A phenylalanine sits on a strand of YALI0E21219p, its aromatic ring flanked in the sequence by lysines and serines. That protein was our target, and the binder was a nanobody.

Target sequence: MAKVSCDVSSSRRKSRKAHFSASSAERRILMSAPLSKELREKYKIRSLPIRKDDTVTVARGAYKGREGKVSQVYRLKFSVQVNSVSKDKASGAAVPVNFNASKLLITSLNLDADRKALIKRKSGVDCE

Starting nanobody: DVQLVESGGGLVQPGGSLRLSCAASGRISDADTTGWFRQAPGKAREFVVAILGGGNIVDAVSLEGRFTISRDNAKNTVYLQINSLRPEDTAVYYCASVQEYDDDDGYGSVPTFYWGQGTLVTVSS

Backbone model:
Amino acid sequence: MAKVSCDVSSSRRKSRKAHFSASSAERRILMSAPLSKELREKYKIRSLPIRKDDTVTVARGAYKGREGKVSQVYRLKFSVQVNSVSKDKASGAAVPVNFNASKLLITSLNLDADRKALIKRKSGVDCE
Amino acid sequence: DVQLVESGGGLVQPGGSLRLSCAASGRISDADTTGWFRQAPGKAREFVVAILGGGNIVDAVSLEGRFTISRDNAKNTVYLQINSLRPEDTAVYYCASVQEYDDDDGYGSVPTFYWGQGTLVTVSS
Repeated sequence: MAKVSCDVSSSRRKSRKAHFSASSAERRILMSAPLSKELREKYKIRSLPIRKDDTVTVARGAYKGREGKVSQVYRLKFSVQVNSVSKDKASGAAVPVNFNASKLLITSLNLDADRKALIKRKSGVDCE
Repeated sequence: DVQLVESGGGLVQPGGSLRLSCAASGRISDADTTGWFRQAPGKAREFVVAILGGGNIVDAVSLEGRFTISRDNAKNTVYLQINSLRPEDTAVYYCASVQEYDDDDGYGSVPTFYWGQGTLVTVSS
């Protein structure tokens, strides 16, 4: 089978046709990842938009089991990079692997004020 | 080429309910993320709810759980159940999906993002 899409990664990439594009804020929301069982029980939330410095485990795919902190969230490319997960190139350079957020599992949260406020509003869990 | 077609919109009274459908021309798999957005007249489009790859659900905090999403893979359809409708829920509702396929030797995903054309929900005052 020839790779007829080698000039561009896929004929399924029709993002620029007649359809309007999503904003980066909209893409960020769809770039949510599930929380670990421990975090779900603690915060009563099943998923959150992934953020830089969250600790994640790769839950599916070729890199399943790998763990690390989120190093980059590229909303325009719908891609998440994890600093401990890279692929080796023949040139010897390590190249980051791009993940769909839904393939990641958040095991530790980067808790800033905005994130804490979101959790409190969504869960209504603890009065304290 | 995947097309998303929303349906189920219409005119309803405050306090009523509607179920919107988002039918995909291709298969929807458990790996895909599908969500709903809405745009009221003169306002920016806002997020409503999504079902992520793997089945977890994310919803907008301000909507207080009145919006329920579900997925029926056999019908390639994602549903949005809207309960306790209020006049401020009047908007065009858009389905959006991030379709994923594993095209480059398993080193990553090449996600493709699709929008539907929208279905109008009008809640009469």

Every structure and outcome here was computed, with effects judged by comparing predicted interfaces and nothing measured. Numbering runs sequentially along each chain, without an antibody scheme. Substitutions were always in the binder, and each variant was made from the best design so far, which we'll call the reference.

## Across CDR1 and CDR2

We began with Ala31Ser in CDR1, plus Gly53Glu and Asn56Trp in CDR2. The starting nanobody had no reliable placement on the target, so the old residues had no known partners. Our model suggested that the trio hindered recognition. The variant could not be placed either, leaving the comparison tentative and unexplained.

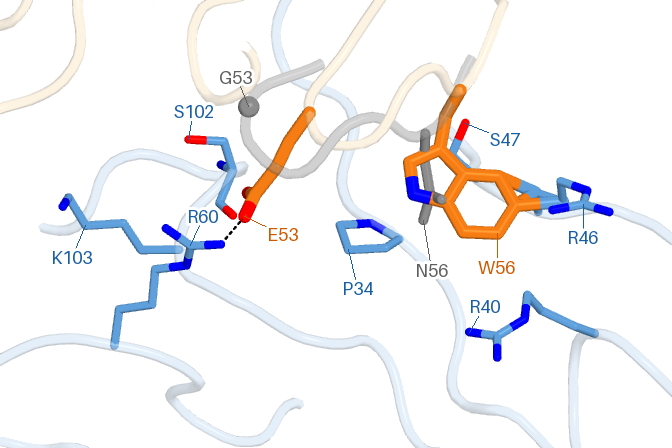
Asn56Trp and Gly53Glu near target Pro34, Arg46, Ser47 and Arg60, with old side chains gray, new ones orange and target residues blue. In every panel, a dashed line is a polar contact in that particular model; the text follows the consensus of the predictions, so the two can differ.

## A branch at position 57

Ile57Leu moved the branch point of a CDR2 side chain whose contacts were unknown. Think of it as a predicted downgrade to binding, though an uncertain one. The pose remained unresolved, offering no explanation.

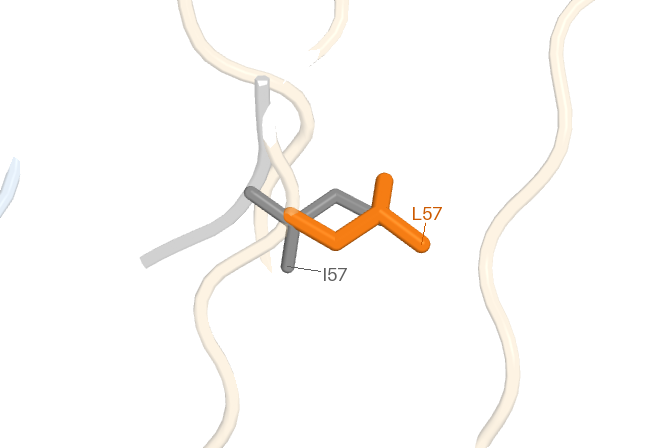
Ile57Leu, with no target residue close enough to be drawn.

## A branch at position 52

Leu52Ile made the opposite swap at another CDR2 residue without established partners. Predicted binding deteriorated. Again, neither pose was trustworthy enough to supply a reason, and the starting design remained the reference.

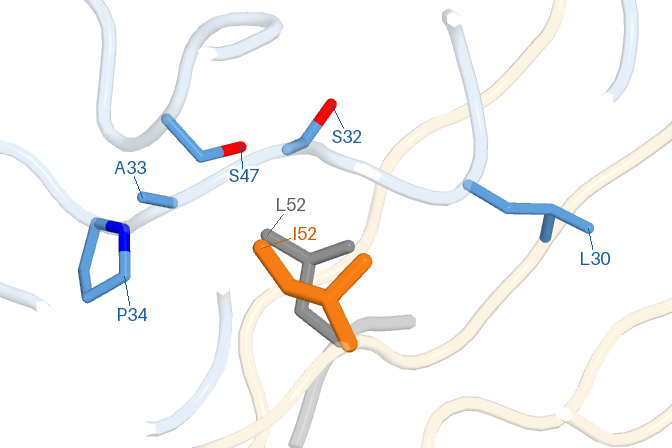
Leu52Ile beside target Ser32, Ala33 and Pro34.

## The ring at position 113

Phe113Leu replaced an aromatic ring in CDR3, its contacts also undefined. Our model suggested that this greatly enhanced recognition. A confident pose emerged, with binder Leu113 resting against target Phe78. Perhaps the smaller, still hydrophobic side chain fitted where a rigid ring could not. This variant became the reference.

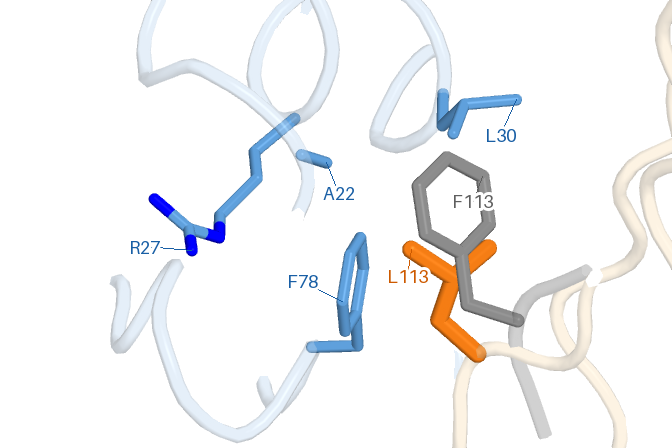
Phe113Leu with target Ala22, Arg27, Leu30 and Phe78.

## Glycine 106

Gly106Leu added a side chain to a CDR3 residue that had no consistent contact with the target. Think of it as neutral for predicted binding. The leucine only grazed target Lys87, probably burying too little surface to matter, and was not kept.

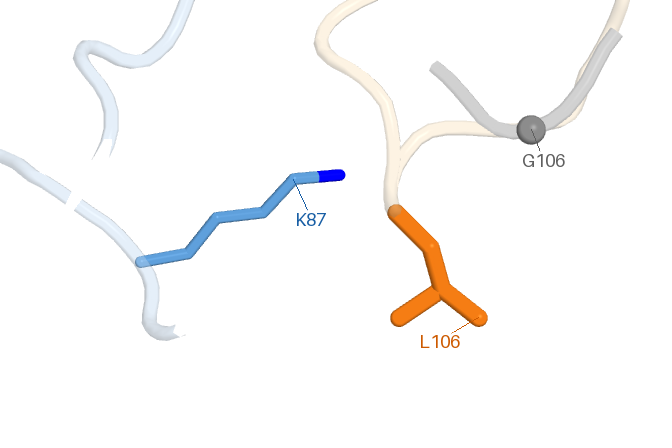
Gly106Leu near target Lys87, with the old binder laid onto the new pose.

## Proline 111

Pro111Gly removed a CDR3 ring that lay against target Phe78 and Asn100. Predicted binding improved substantially, making this the new reference.

Gly111 formed a main-chain hydrogen bond with the backbone of target Lys77. Nearby, binder Tyr107 paired its backbone with that of target Asn98, and the backbone of binder Ser109 bonded to target Ser79. Farther off, binder Val61 settled against target Lys122. The costs were binder Asp30's salt bridge with target Arg60 and binder Ala31's backbone bond to target Ser102.

Why might less side chain help? Proline lacks an amide hydrogen and constrains the chain. Glycine, small and flexible, plausibly let CDR3 lie close along the target's strands.

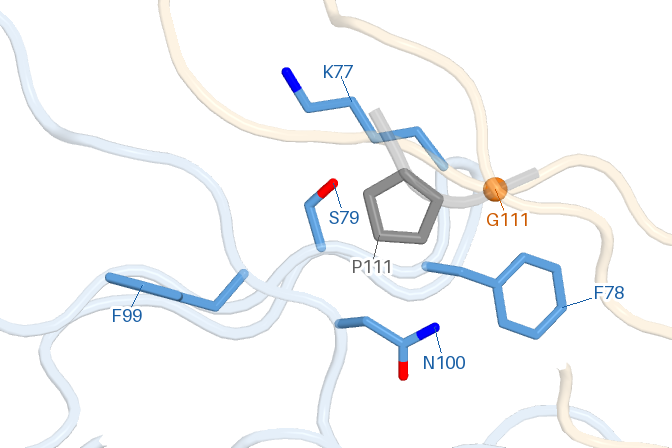
Pro111Gly with target Lys77, Phe78, Ser79 and Asn100.

## A change in every CDR

Next came Ala31Asp, Leu52Pro and Leu113His together. Binder Ala31 had brushed target Arg60, Asn100 and Ser102. Binder Leu52 had rested on target Ser32 and Ala33, and binder Leu113 on target Leu30 and Phe78.

Our model suggested that the combination severely hindered recognition, and the pose became unreliable. Proline might have distorted CDR2, or polar histidine might have suited its hydrophobic neighbors poorly, but no single substitution could be blamed. The reference stood.

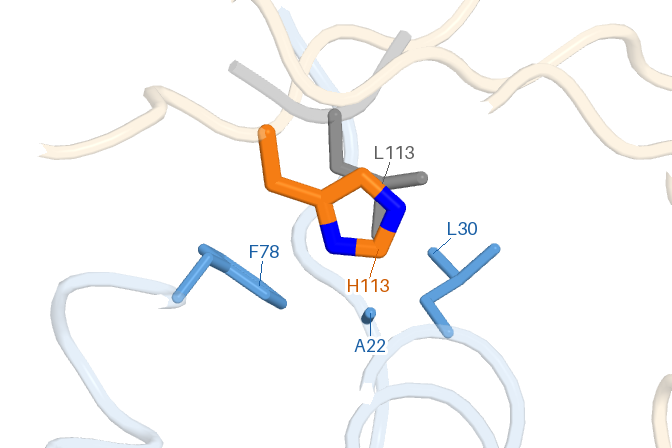
Leu113His with target Ala22, Leu30 and Phe78.

## Back to position 111

Gly111Glu put a charged side chain on the residue whose backbone bonded to target Lys77. Think of it as a major downgrade to predicted binding.

The glutamate packed against target Phe78 and Asn100 and hydrogen-bonded to the latter. Yet the Lys77 bond disappeared, along with binder Ser109's bond to target Ser79 and binder Leu113's packing on target Leu30. Proline and glutamate had both occupied this spot and both trailed glycine, suggesting that bulk here held the loop away from more valuable contacts. We kept glycine.

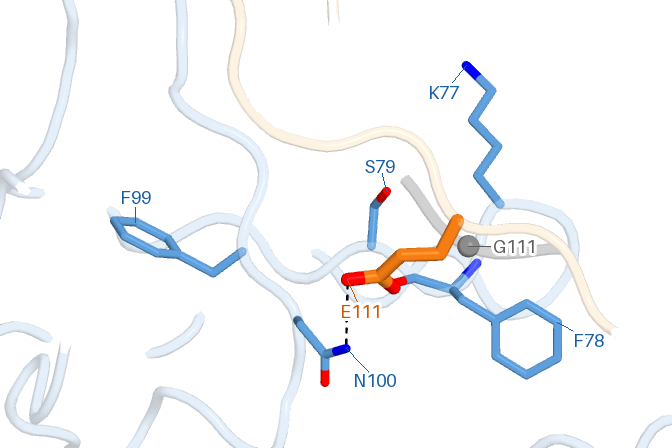
Gly111Glu with target Lys77, Phe78, Ser79 and Asn100.

## Tyrosine 107

Tyr107Ile altered a CDR3 residue that leaned on target Lys87 and Val95 and shared a backbone hydrogen bond with target Asn98. Predicted binding remained comparable. Isoleucine preserved all those contacts, so the aromatic ring and its hydroxyl appeared dispensable. With nothing gained, tyrosine stayed.

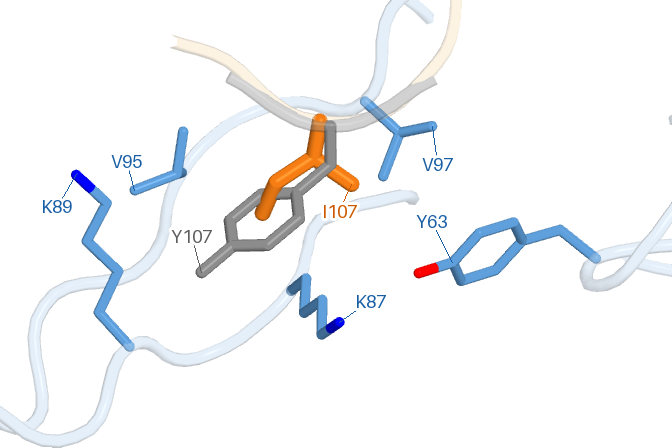
Tyr107Ile with target Lys87, Lys89, Val95 and Val97.

## Back to position 52

Leu52Ala shortened the CDR2 side chain lying on target Ser32 and Ala33. Our model suggested that this strongly hindered recognition. The variant had no dependable pose and was dropped. A methyl group probably could not cover that stretch of strand. Isoleucine had also fallen short earlier, albeit uncertainly, so shape may have mattered as well as size.

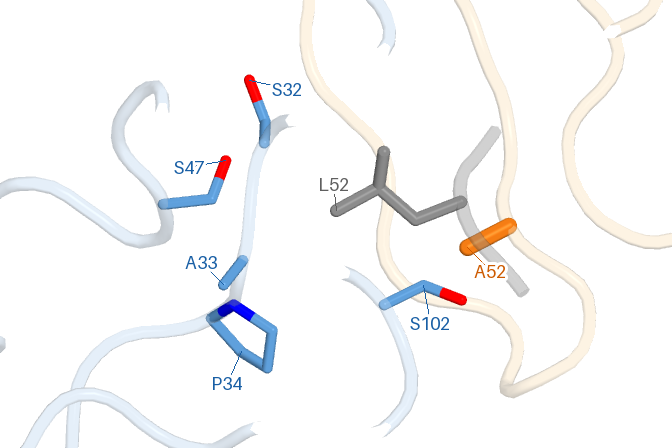
Leu52Ala near target Ser32, Ala33 and Pro34, with the variant laid onto the earlier design's pose.

## Across CDR2 and CDR3

This variant combined Ile57Thr, Tyr107Phe and Ser109Glu. Binder Ile57 had skimmed target Arg46 and Ser47, while binder Tyr107 had its contacts with target Lys87, Val95 and Asn98. Binder Ser109 had used its backbone to bond to target Ser79 and Asn98. Think of the set as neutral for predicted binding.

The pose shifted. Thr57 kept the same faint contacts, and Phe107 merely brushed target Val97 and Asn98. Glu109 retained the backbone bonds and added a salt bridge with target Lys103, while binder Val110 gained packing on target Asn98. Gains and losses may have cancelled, and the reference was unchanged.

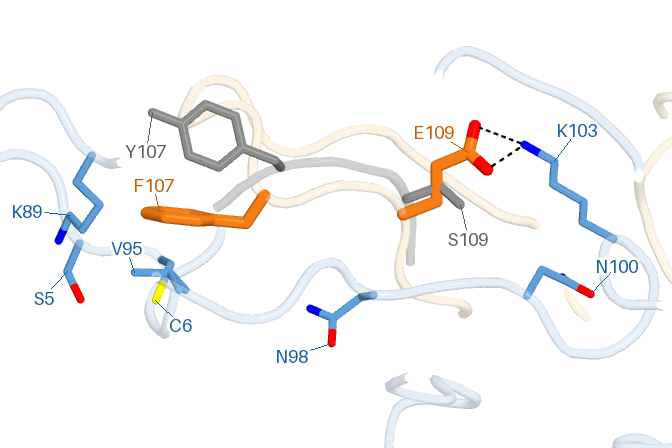
Tyr107Phe and Ser109Glu with target Val95, Asn98, Asn100 and Lys103.

## Valine 110

Val110Ile enlarged a CDR3 side chain that rested against target Lys77. Predicted binding stayed about level. Isoleucine met the same lysine and found no new partner, so its extra carbon apparently added little. Valine was retained.

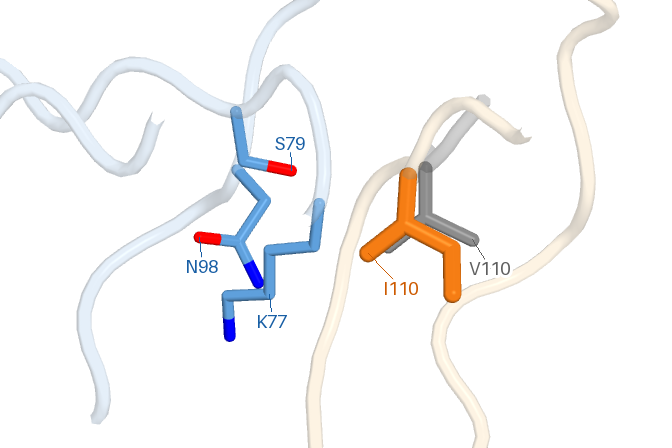
Val110Ile with target Lys77, Ser79 and Asn98.

## Valine 58

Val58Ala trimmed a CDR2 residue in glancing contact with target Ile29, Ser32, Ser47 and Lys122. Our model suggested no real effect on recognition. Alanine still grazed the serines but no longer reached the others, implying that valine had contributed little. The reference held.

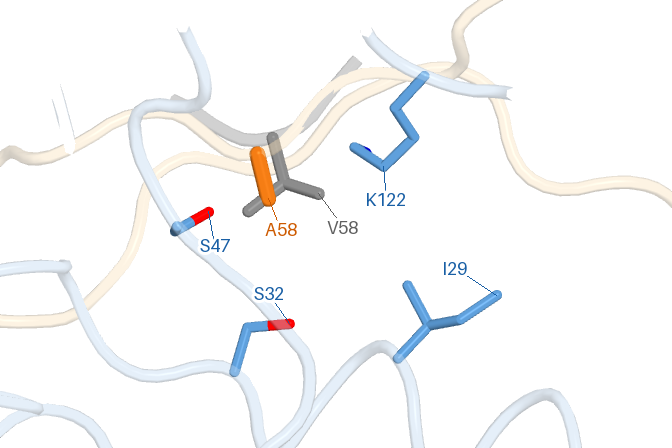
Val58Ala with target Ile29, Ser32, Ser47 and Lys122.

## Aspartate 103

Asp103Val replaced a CDR3 carboxylate that hydrogen-bonded to target Asn98. Think of it as a steep downgrade to predicted binding. The variant could no longer be placed with confidence, and aspartate stayed. Valine's side chain cannot hydrogen-bond, so it may have removed an anchor, although it could also have changed the loop's shape.

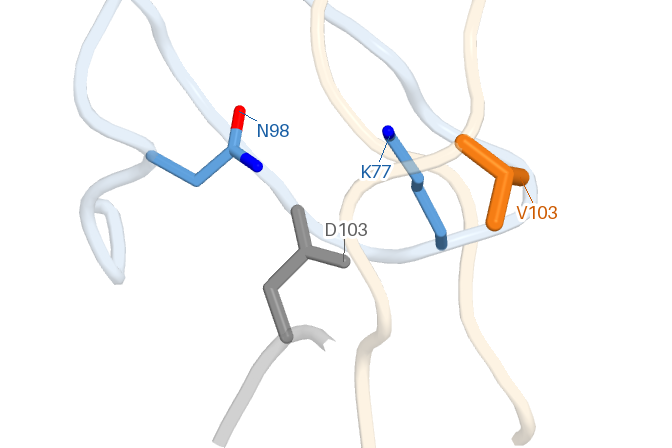
Asp103Val near target Lys77 and Asn98, with the variant laid onto the earlier design's pose.

## Positions 28, 56 and 58

Ile28Thr in CDR1 came with Asn56His and Val58Gln in CDR2. Binder Ile28 had no regular partner, and binder Asn56 lightly touched target Pro34, Arg46 and Ser47. Binder Val58 had its loose contacts with target Ile29, Ser32, Ser47 and Lys122. Predicted binding clearly improved, and all three substitutions were carried forward.

Thr28 still made no steady contact, but His56 packed on target Pro34. Gln58 fitted against target Ile29, Ser32 and Ser47 and hydrogen-bonded to target Ser32 and Lys122. Elsewhere, binder Ala31's backbone bonded to target Asn100, and binder Asp59 formed a salt bridge with target Lys122. Glutamine's reach and polar tip plausibly suited a space that valine and alanine left underused, but the credit belonged to the group.

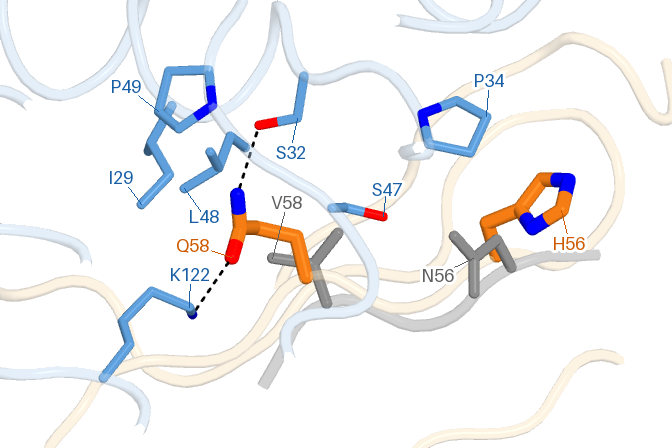
Val58Gln and Asn56His with target Ile29, Ser32, Pro34, Ser47 and Lys122.

## What the target wanted

That variant was the best overall, with a confident interface and predicted binding far better than the start. It carried Ile28Thr, Asn56His, Val58Gln, Pro111Gly and Phe113Leu.

Final nanobody: DVQLVESGGGLVQPGGSLRLSCAASGRTSDADTTGWFRQAPGKAREFVVAILGGGHIQDAVSLEGRFTISRDNAKNTVYLQINSLRPEDTAVYYCASVQEYDDDDGYGSVGTLYWGQGTLVTVSS

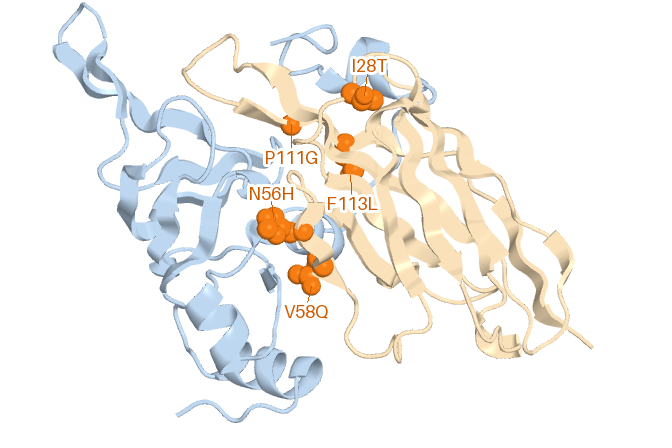
The whole final complex, target pale blue and binder pale orange, with side chains that differ from the start as orange spheres.

So what did the predictions favor? In CDR3, they favored leucine at 113 against target Leu30 and Phe78, and glycine at 111 for backbone pairing with target Lys77. Target Asn98 was met by the backbones of binder residues 107 and 109, and by the hydrogen-bonding side chain of binder Asp103. Binder positions 106, 107 and 110 tolerated the hydrophobic alternatives tried.

In CDR2, they favored leucine at 52 over target Ser32 and Ala33. As part of a set, they also favored histidine at 56 on target Pro34 and a longer polar side chain at 58, reaching target Ser32 and Lys122.

Other modelled contacts were never tested by substitution. Binder Asp59 paired with target Arg46 and Lys122, binder Glu100 with target Lys103, and binder Arg45 with target Glu26. The binder's framework residues Phe37, Phe47 and Trp115 covered the target helix bearing Glu26, Ile29 and Leu30.

The predictions argued against phenylalanine at binder position 113, bulk at 111, shrinking the leucine at 52, and trading the aspartate at 103 for a hydrophobic residue. Above all, they favored a snug hydrophobic fit beside target Phe78, with CDR3 free to lay its backbone along the neighboring strands.